Antibody Fv design against a Bacteroidota phenylacetic acid degradation protein

Target, a phenylacetic acid degradation protein from Bacteroidota: MEDRLKRLEQILKKDRFANHNEIRLVSVGIGTAVAEMPVSEKHLNGVNIIQGGALFTLADFAFAAASNSHGRIAVATQANITFFKGISSGKLTAVAKELNSGKTLSHYSVDIVDEKGVKIAYFTGAAFLKGEY

Starting Fv, numbered sequentially along each chain: VH: EVQLVESGGGLVQPDGSLRLSCAVSGYAFSIFSRWNWIRQTPGKGLEWVASVLYNGYAYYNPSVKGRITISRDGSKNTFYLQMNSLRAEDTAVYYCAKMDLLVDNGGMDVWGQGTLVTVSS VL: DIQLTQSPSSLSASVGDRVTITCRASKSISYVGINSLNWYQQKPGRAPKLLIYAVSNLYSGVPSRFSGSGSGTHFTLTISSLQPEDFATYYCQQYLSDTITFGQGTKVEIK

All structures and effects on binding described here are computed predictions, not measurements.

Trial 1. VH p.Tyr54Ser is predicted to bind far worse than the starting design. In CDR-H2, the tyrosine ring lies against Lys13 on a target helix, and with serine there the model cannot place the Fv reliably. An aromatic ring is a good partner for the long aliphatic stem of a lysine, and serine is probably too short to replace it. The tyrosine stays.

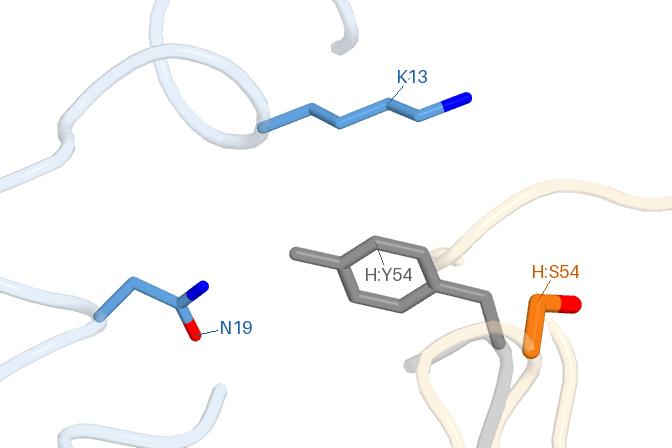
VH p.Tyr54Ser laid onto the earlier design's pose near target Lys13 and Asn19, with the old side chain gray, the new one orange and target residues blue. In every panel, a dashed line is a polar contact in that particular model; some don't hold up in repeat predictions, and the text doesn't count them.

Trial 2. VH p.Tyr57Trp leaves predicted binding essentially unchanged. This CDR-H2 tyrosine both rests against and hydrogen-bonds to target Arg24. Tryptophan gives up the hydrogen bond but spreads over target Asn19, Glu22 and Arg24, while VL Ser97 loses touch with target Val26. The broader contact may simply offset the losses, and the starting design remains the best design so far.

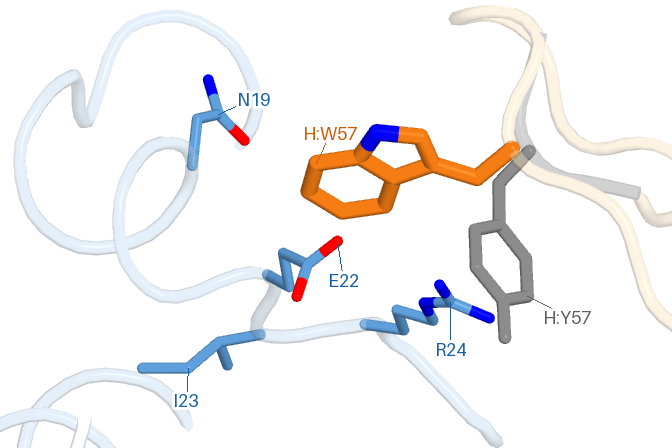
VH p.Tyr57Trp with target Asn19, Glu22, Ile23 and Arg24.

Trial 3. VH p.Tyr54Trp + VL p.Ser97Gly gives a better predicted binder. The tryptophan keeps an aromatic face on target Lys13, which VH Ile31 now reaches too. In CDR-L3, glycine gives up the serine's hydrogen bonds to target Glu36 and Lys91 and its contact with Val26, only grazing all three. Elsewhere, VL Val32 gains contact with target Val95 and a backbone hydrogen bond to target Lys97. Either the larger ring or a more pliable loop could be responsible, and both substitutions are carried forward.

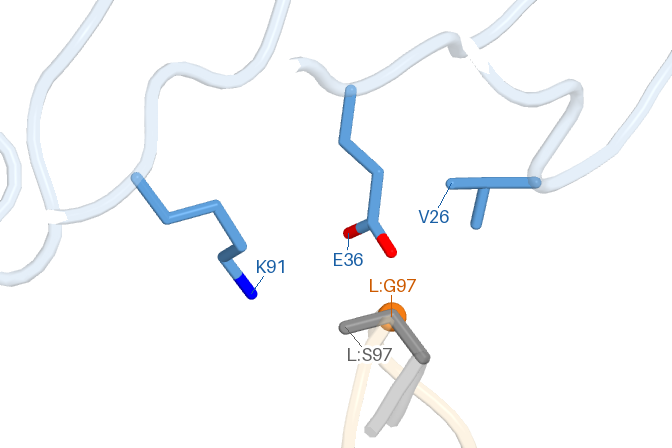
VL p.Ser97Gly with target Val26, Glu36 and Lys91.

Trial 4. With VH p.Phe29Ile + VL p.Gly33Ala, predicted binding is much weaker than for the best design so far. Both positions are peripheral: VH Phe29 in CDR-H1 just brushes target Glu9 and Lys13, and VL Gly33 in CDR-L1 just brushes target Lys97. Yet the variant has no dependable docked position. Such light contacts do not explain this, though either residue might help to shape its loop. Neither substitution is kept.

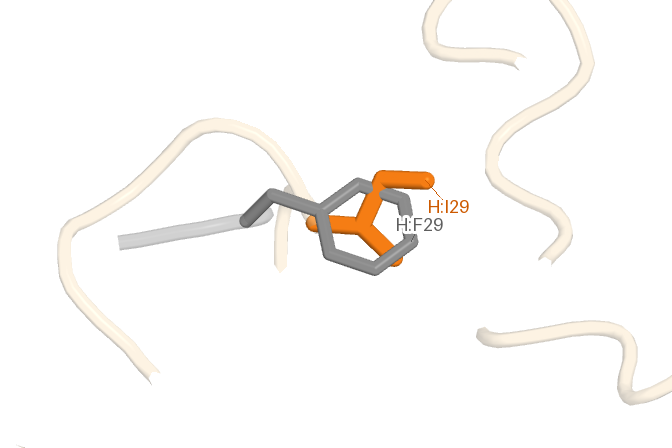
VH p.Phe29Ile laid onto the earlier design's pose, with no target residue close enough to draw.

Trial 5. VH p.Asp100Ser improves predicted binding. Neither aspartate nor serine at this CDR-H3 position makes a lasting contact with the target. The visible changes are remote: VL Leu96 gains a backbone hydrogen bond to target Lys91, and VL Val32 loses its bond to target Lys97. The effect is presumably indirect, perhaps from removing a charge just before the CDR-H3 residues that meet the target. This becomes the best design so far.

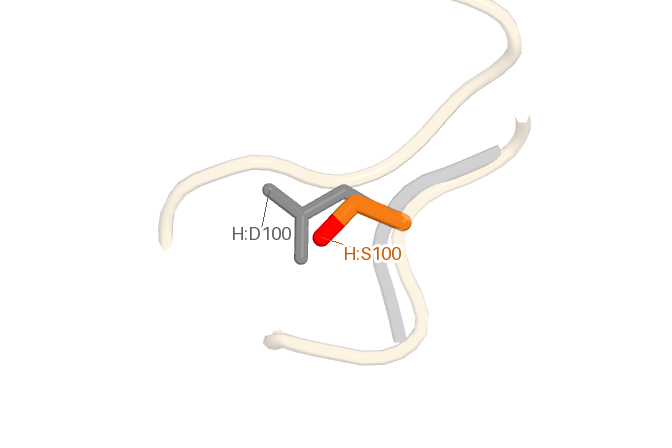
VH p.Asp100Ser, with no target residue close enough to draw.

Trial 6. VL p.Tyr95Arg is predicted to bind about as well as the best design so far. The CDR-L3 tyrosine lies against target Val26 and hydrogen-bonds to its backbone, and arginine does both as well. A long side chain ending in a hydrogen-bond donor seems able to stand in for the ring. Target Lys91 loses its bond to VL Leu96 and its close packing with VL Asp98, and the substitution is not adopted.

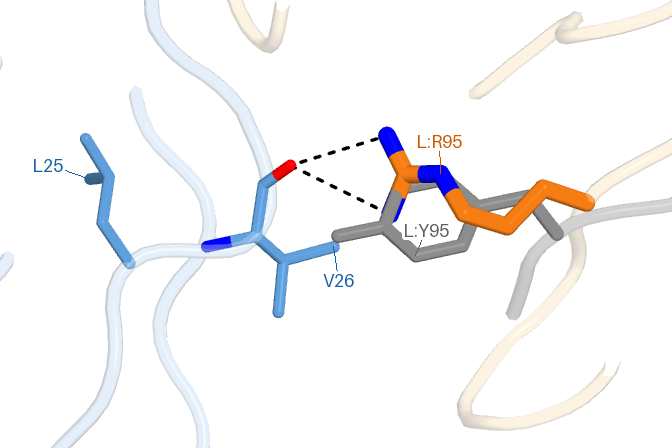
VL p.Tyr95Arg with target Leu25 and Val26.

Trial 7. VH p.Trp54Tyr + VH p.Met99Ser + VL p.Ile34Phe + VL p.Gly97Ser makes a far poorer predicted binder. Two of these undo trial 3: the restored tyrosine only skims target Lys13, and the restored serine touches target Val26. In CDR-L1, phenylalanine meets target Ser27 where isoleucine met target Val34. VH position 99 has no persistent target contact either way, although methionine could support CDR-H3 from within. VL Tyr95 also slips off target Val26, and VL Leu96 loses its bond to target Lys91. The cost cannot be assigned to any one substitution, and all are dropped.

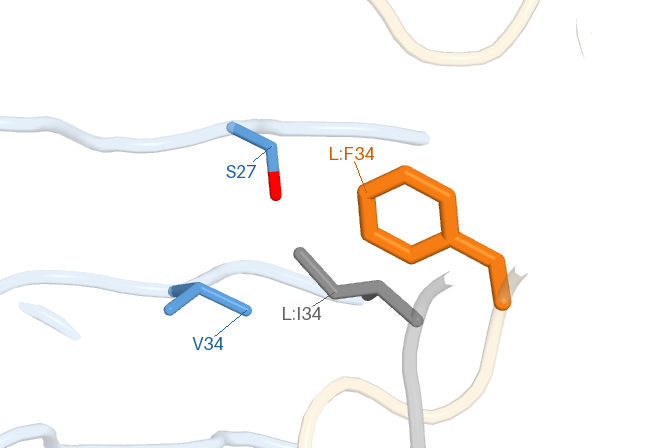
VL p.Ile34Phe with target Ser27 and Val34.

Trial 8. VH p.Phe32Leu + VH p.Ala58Thr + VH p.Val103Leu + VL p.Tyr95Trp sharply reduces predicted binding. VH Phe32 in CDR-H1 sits between the target's helix (Leu5, Leu8, Glu9) and strand (Leu25, Val28), whereas leucine reaches only Glu9. VL Trp95 touches target Val26 and Ser27 but lacks the tyrosine's hydrogen bond. VH Leu103 preserves the backbone pairing with target Val28, and VH position 58 stays off the interface. A new salt bridge joins VH Asp104 to target Arg4, but VH Ile31 loses its backbone bond to target Glu9, and other contacts loosen. Emptying the hydrophobic site is a plausible cause, though it is not tested alone. The variant is set aside.

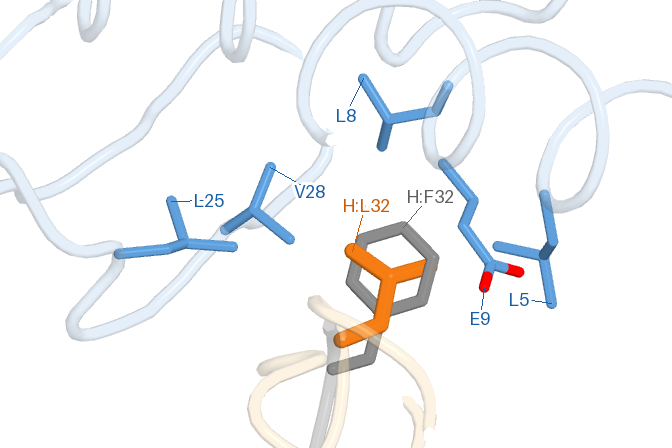
VH p.Phe32Leu with target Leu5, Leu8, Glu9, Leu25 and Val28.

Trial 9. VH p.Val103Pro is much less likely to bind, by the model. Proline still touches target Val28 and Gly29, as valine does, but the main-chain hydrogen bond to Val28 disappears. Proline has no amide hydrogen and restricts the backbone, so the likely problem is that CDR-H3 can no longer pair properly with the target strand. Valine is retained.

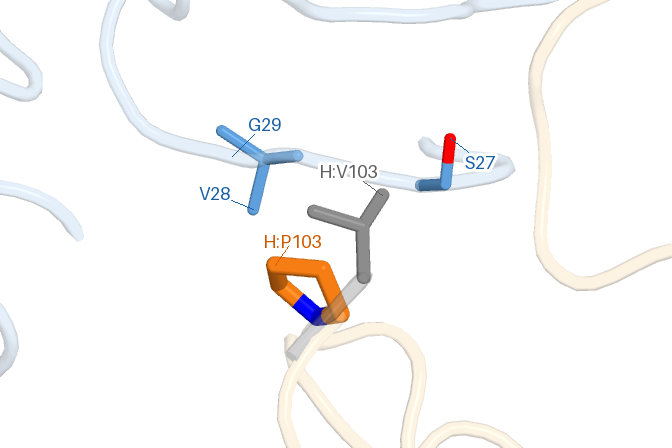
VH p.Val103Pro with target Ser27, Val28 and Gly29.

Trial 10. For VH p.Tyr57Ile + VH p.Leu101Phe, predicted binding is far weaker. Isoleucine loses the tyrosine's contact with target Glu22 and Arg24, including the hydrogen bond to the arginine, and neighboring VH Tyr59 loses its bond to target Glu36. In CDR-H3, phenylalanine keeps the leucine's contacts with target Leu25 and Val26 and its backbone bond to Val28. Gains at target Lys13, Asn19 and Thr93 do not compensate. Since tryptophan is tolerated at VH position 57, losing the ring may matter, but the two effects are mixed here. Both substitutions are discarded.

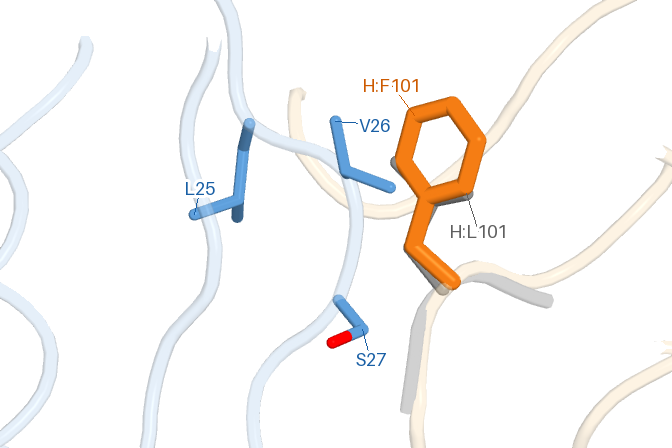
VH p.Leu101Phe with target Leu25, Val26 and Ser27.

Trial 11. VH p.Trp54Tyr + VH p.Asp104Glu + VL p.Tyr95Arg + VL p.Gly97Ser produces no appreciable change in predicted binding. In CDR-H3, the longer glutamate forms a salt bridge with target Arg4, which aspartate scarcely reaches. VH Tyr54 lies on target Lys13, VL Arg95 keeps only the hydrogen bond to the backbone of target Val26, and VL Ser97 makes glancing contact with target Lys91. The salt bridge may balance the reversal of trial 3. That reversal is evidently not always costly, which casts some suspicion on the other two substitutions in trial 7. The best design so far stands.

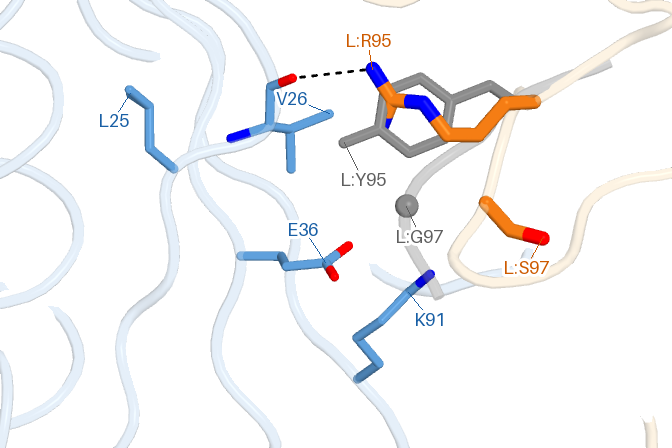
VL p.Tyr95Arg + VL p.Gly97Ser with target Leu25, Val26, Glu36 and Lys91.

Trial 12. VL p.Asp98Tyr is neither a better nor a poorer predicted binder. This CDR-L3 aspartate forms a salt bridge with target Lys91 but also sits close to the like charge of target Glu36. Tyrosine removes both the attraction and the repulsion and rests against both residues, while VL Leu96 loses its bond to Lys91. These changes appear to cancel, so the aspartate stays.

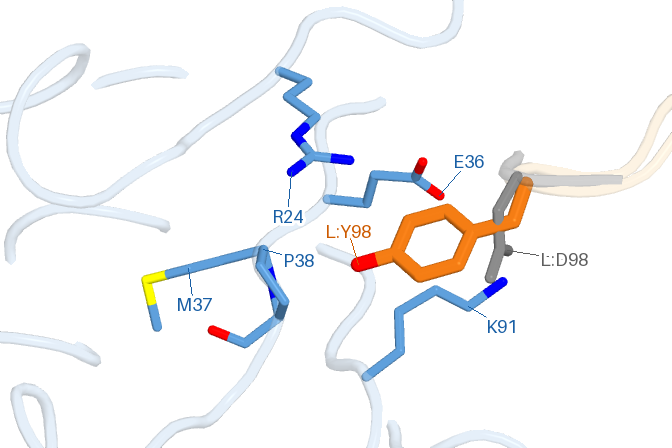
VL p.Asp98Tyr with target Arg24, Glu36, Met37, Pro38 and Lys91.

Trial 13. VH p.Phe29Val + VH p.Phe32Ala + VH p.Val103Ala + VL p.Val32Phe is predicted to bind far worse. The model finds no convincing arrangement of the complex, so only the old contacts can guide us. The alanines remove the ring from the target's site around Leu5, Leu8, Leu25 and Val28 and trim the side chain lying on Val28 and Gly29. VH Phe29 is again replaced, and a bulkier residue arrives where VL Val32 met target Val95. The result fits trials 4 and 8 without isolating a cause, and nothing is carried forward.

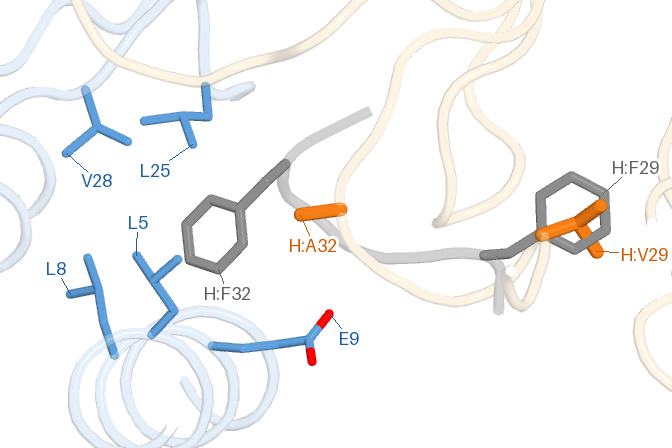
VH p.Phe32Ala + VH p.Phe29Val laid onto the earlier design's pose, with target Leu5, Leu8, Glu9, Leu25 and Val28.

Trial 14. VH p.Leu101Phe weakens predicted binding. The contacts with target Leu25 and Val26 and the backbone bond to Val28 all survive, and only the bond from VL Leu96 to target Lys91 goes. That bond is also lost in neutral trials, so the contacts offer little explanation; the ring may just fit less comfortably. The drop is smaller than in trial 10, suggesting that VH p.Tyr57Ile adds a cost of its own there. Leucine is kept.

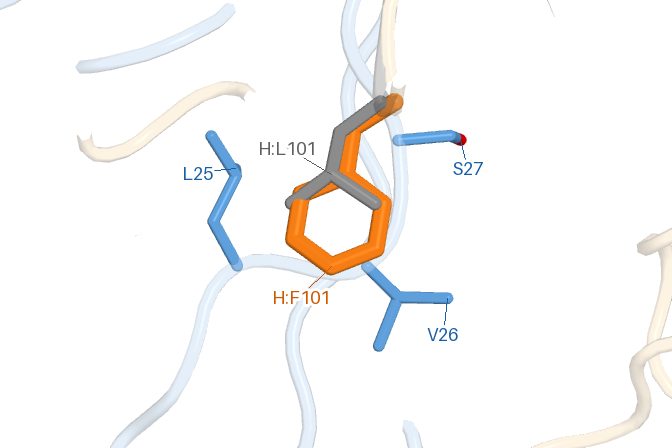
VH p.Leu101Phe with target Leu25, Val26 and Ser27.

Trial 15. VH p.Ser33Ala + VH p.Asp104Glu + VH p.Gly106Met + VL p.Asp98Trp gives stronger predicted binding. VL Trp98 trades the salt bridge and charge repulsion for broad contact with target Glu36, Met37, Pro38 and Lys91, plus hydrogen bonding to Glu36 that involves both backbone and side chain. VH Glu104 again pairs with target Arg4, VH Met106 reaches target Ser27 where glycine made no stable contact, and VH position 33 remains off the interface. VH Tyr57 and Tyr59 lose their hydrogen bonds to target Arg24, but VH Tyr57 gains one to the backbone of target Asn19, and VH Phe29 a backbone bond to target Lys13. The credit cannot be divided, and all four substitutions are kept.

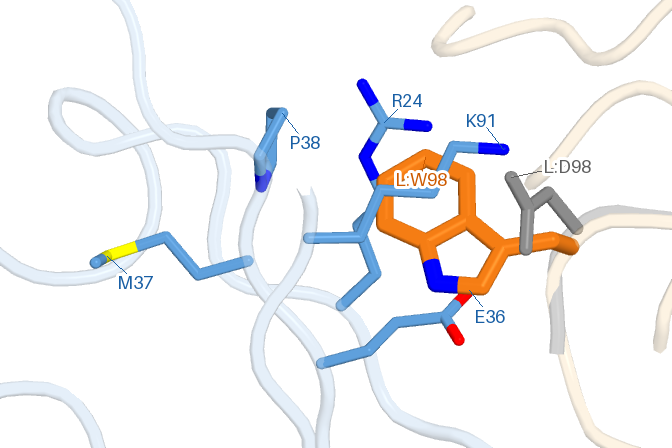
VL p.Asp98Trp with target Arg24, Glu36, Met37, Pro38 and Lys91.

The design from trial 15 is the best overall. It combines the substitutions of trials 3, 5 and 15, has a confidently modelled interface, and is predicted to bind far better than the starting Fv.

Final Fv: VH: EVQLVESGGGLVQPDGSLRLSCAVSGYAFSIFARWNWIRQTPGKGLEWVASVLWNGYAYYNPSVKGRITISRDGSKNTFYLQMNSLRAEDTAVYYCAKMSLLVENMGMDVWGQGTLVTVSS VL: DIQLTQSPSSLSASVGDRVTITCRASKSISYVGINSLNWYQQKPGRAPKLLIYAVSNLYSGVPSRFSGSGSGTHFTLTISSLQPEDFATYYCQQYLGWTITFGQGTKVEIK

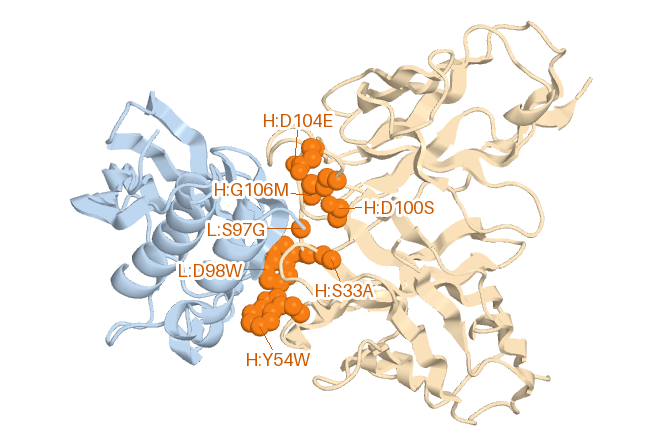
The whole final complex, with the target pale blue, the binder pale orange and the side chains that differ from the start as orange spheres.

Against this target, the predictions favor a binder that grips the N-terminal helix and the strand from Arg24 to Gly29 together. VH Phe32 fills the hydrophobic site between them, with VH Ile31 and Leu102 along the helix. VH Leu101 and Val103 pair with the backbone of target Val28, where modest aliphatic side chains and an intact main chain are preferred. Aromatic rings suit VH position 54, on target Lys13, and VH positions 57 and 59, around target Arg24. VL position 95 accepts tyrosine or arginine, each able to bond to the backbone of target Val26.

Around this core, the predictions favor serine over aspartate at VH position 100. With support only from combined substitutions, they also favor glutamate at VH 104 facing target Arg4, methionine at VH 106 by target Ser27, and glycine and tryptophan at VL 97 and 98 beside target Glu36 and Lys91. The clearest things to avoid are serine at VH 54, proline at VH 103 and phenylalanine at VH 101. Replacing VH Phe29, Phe32 or Tyr57 with a smaller aliphatic residue also looks risky, although each is tried only alongside other substitutions.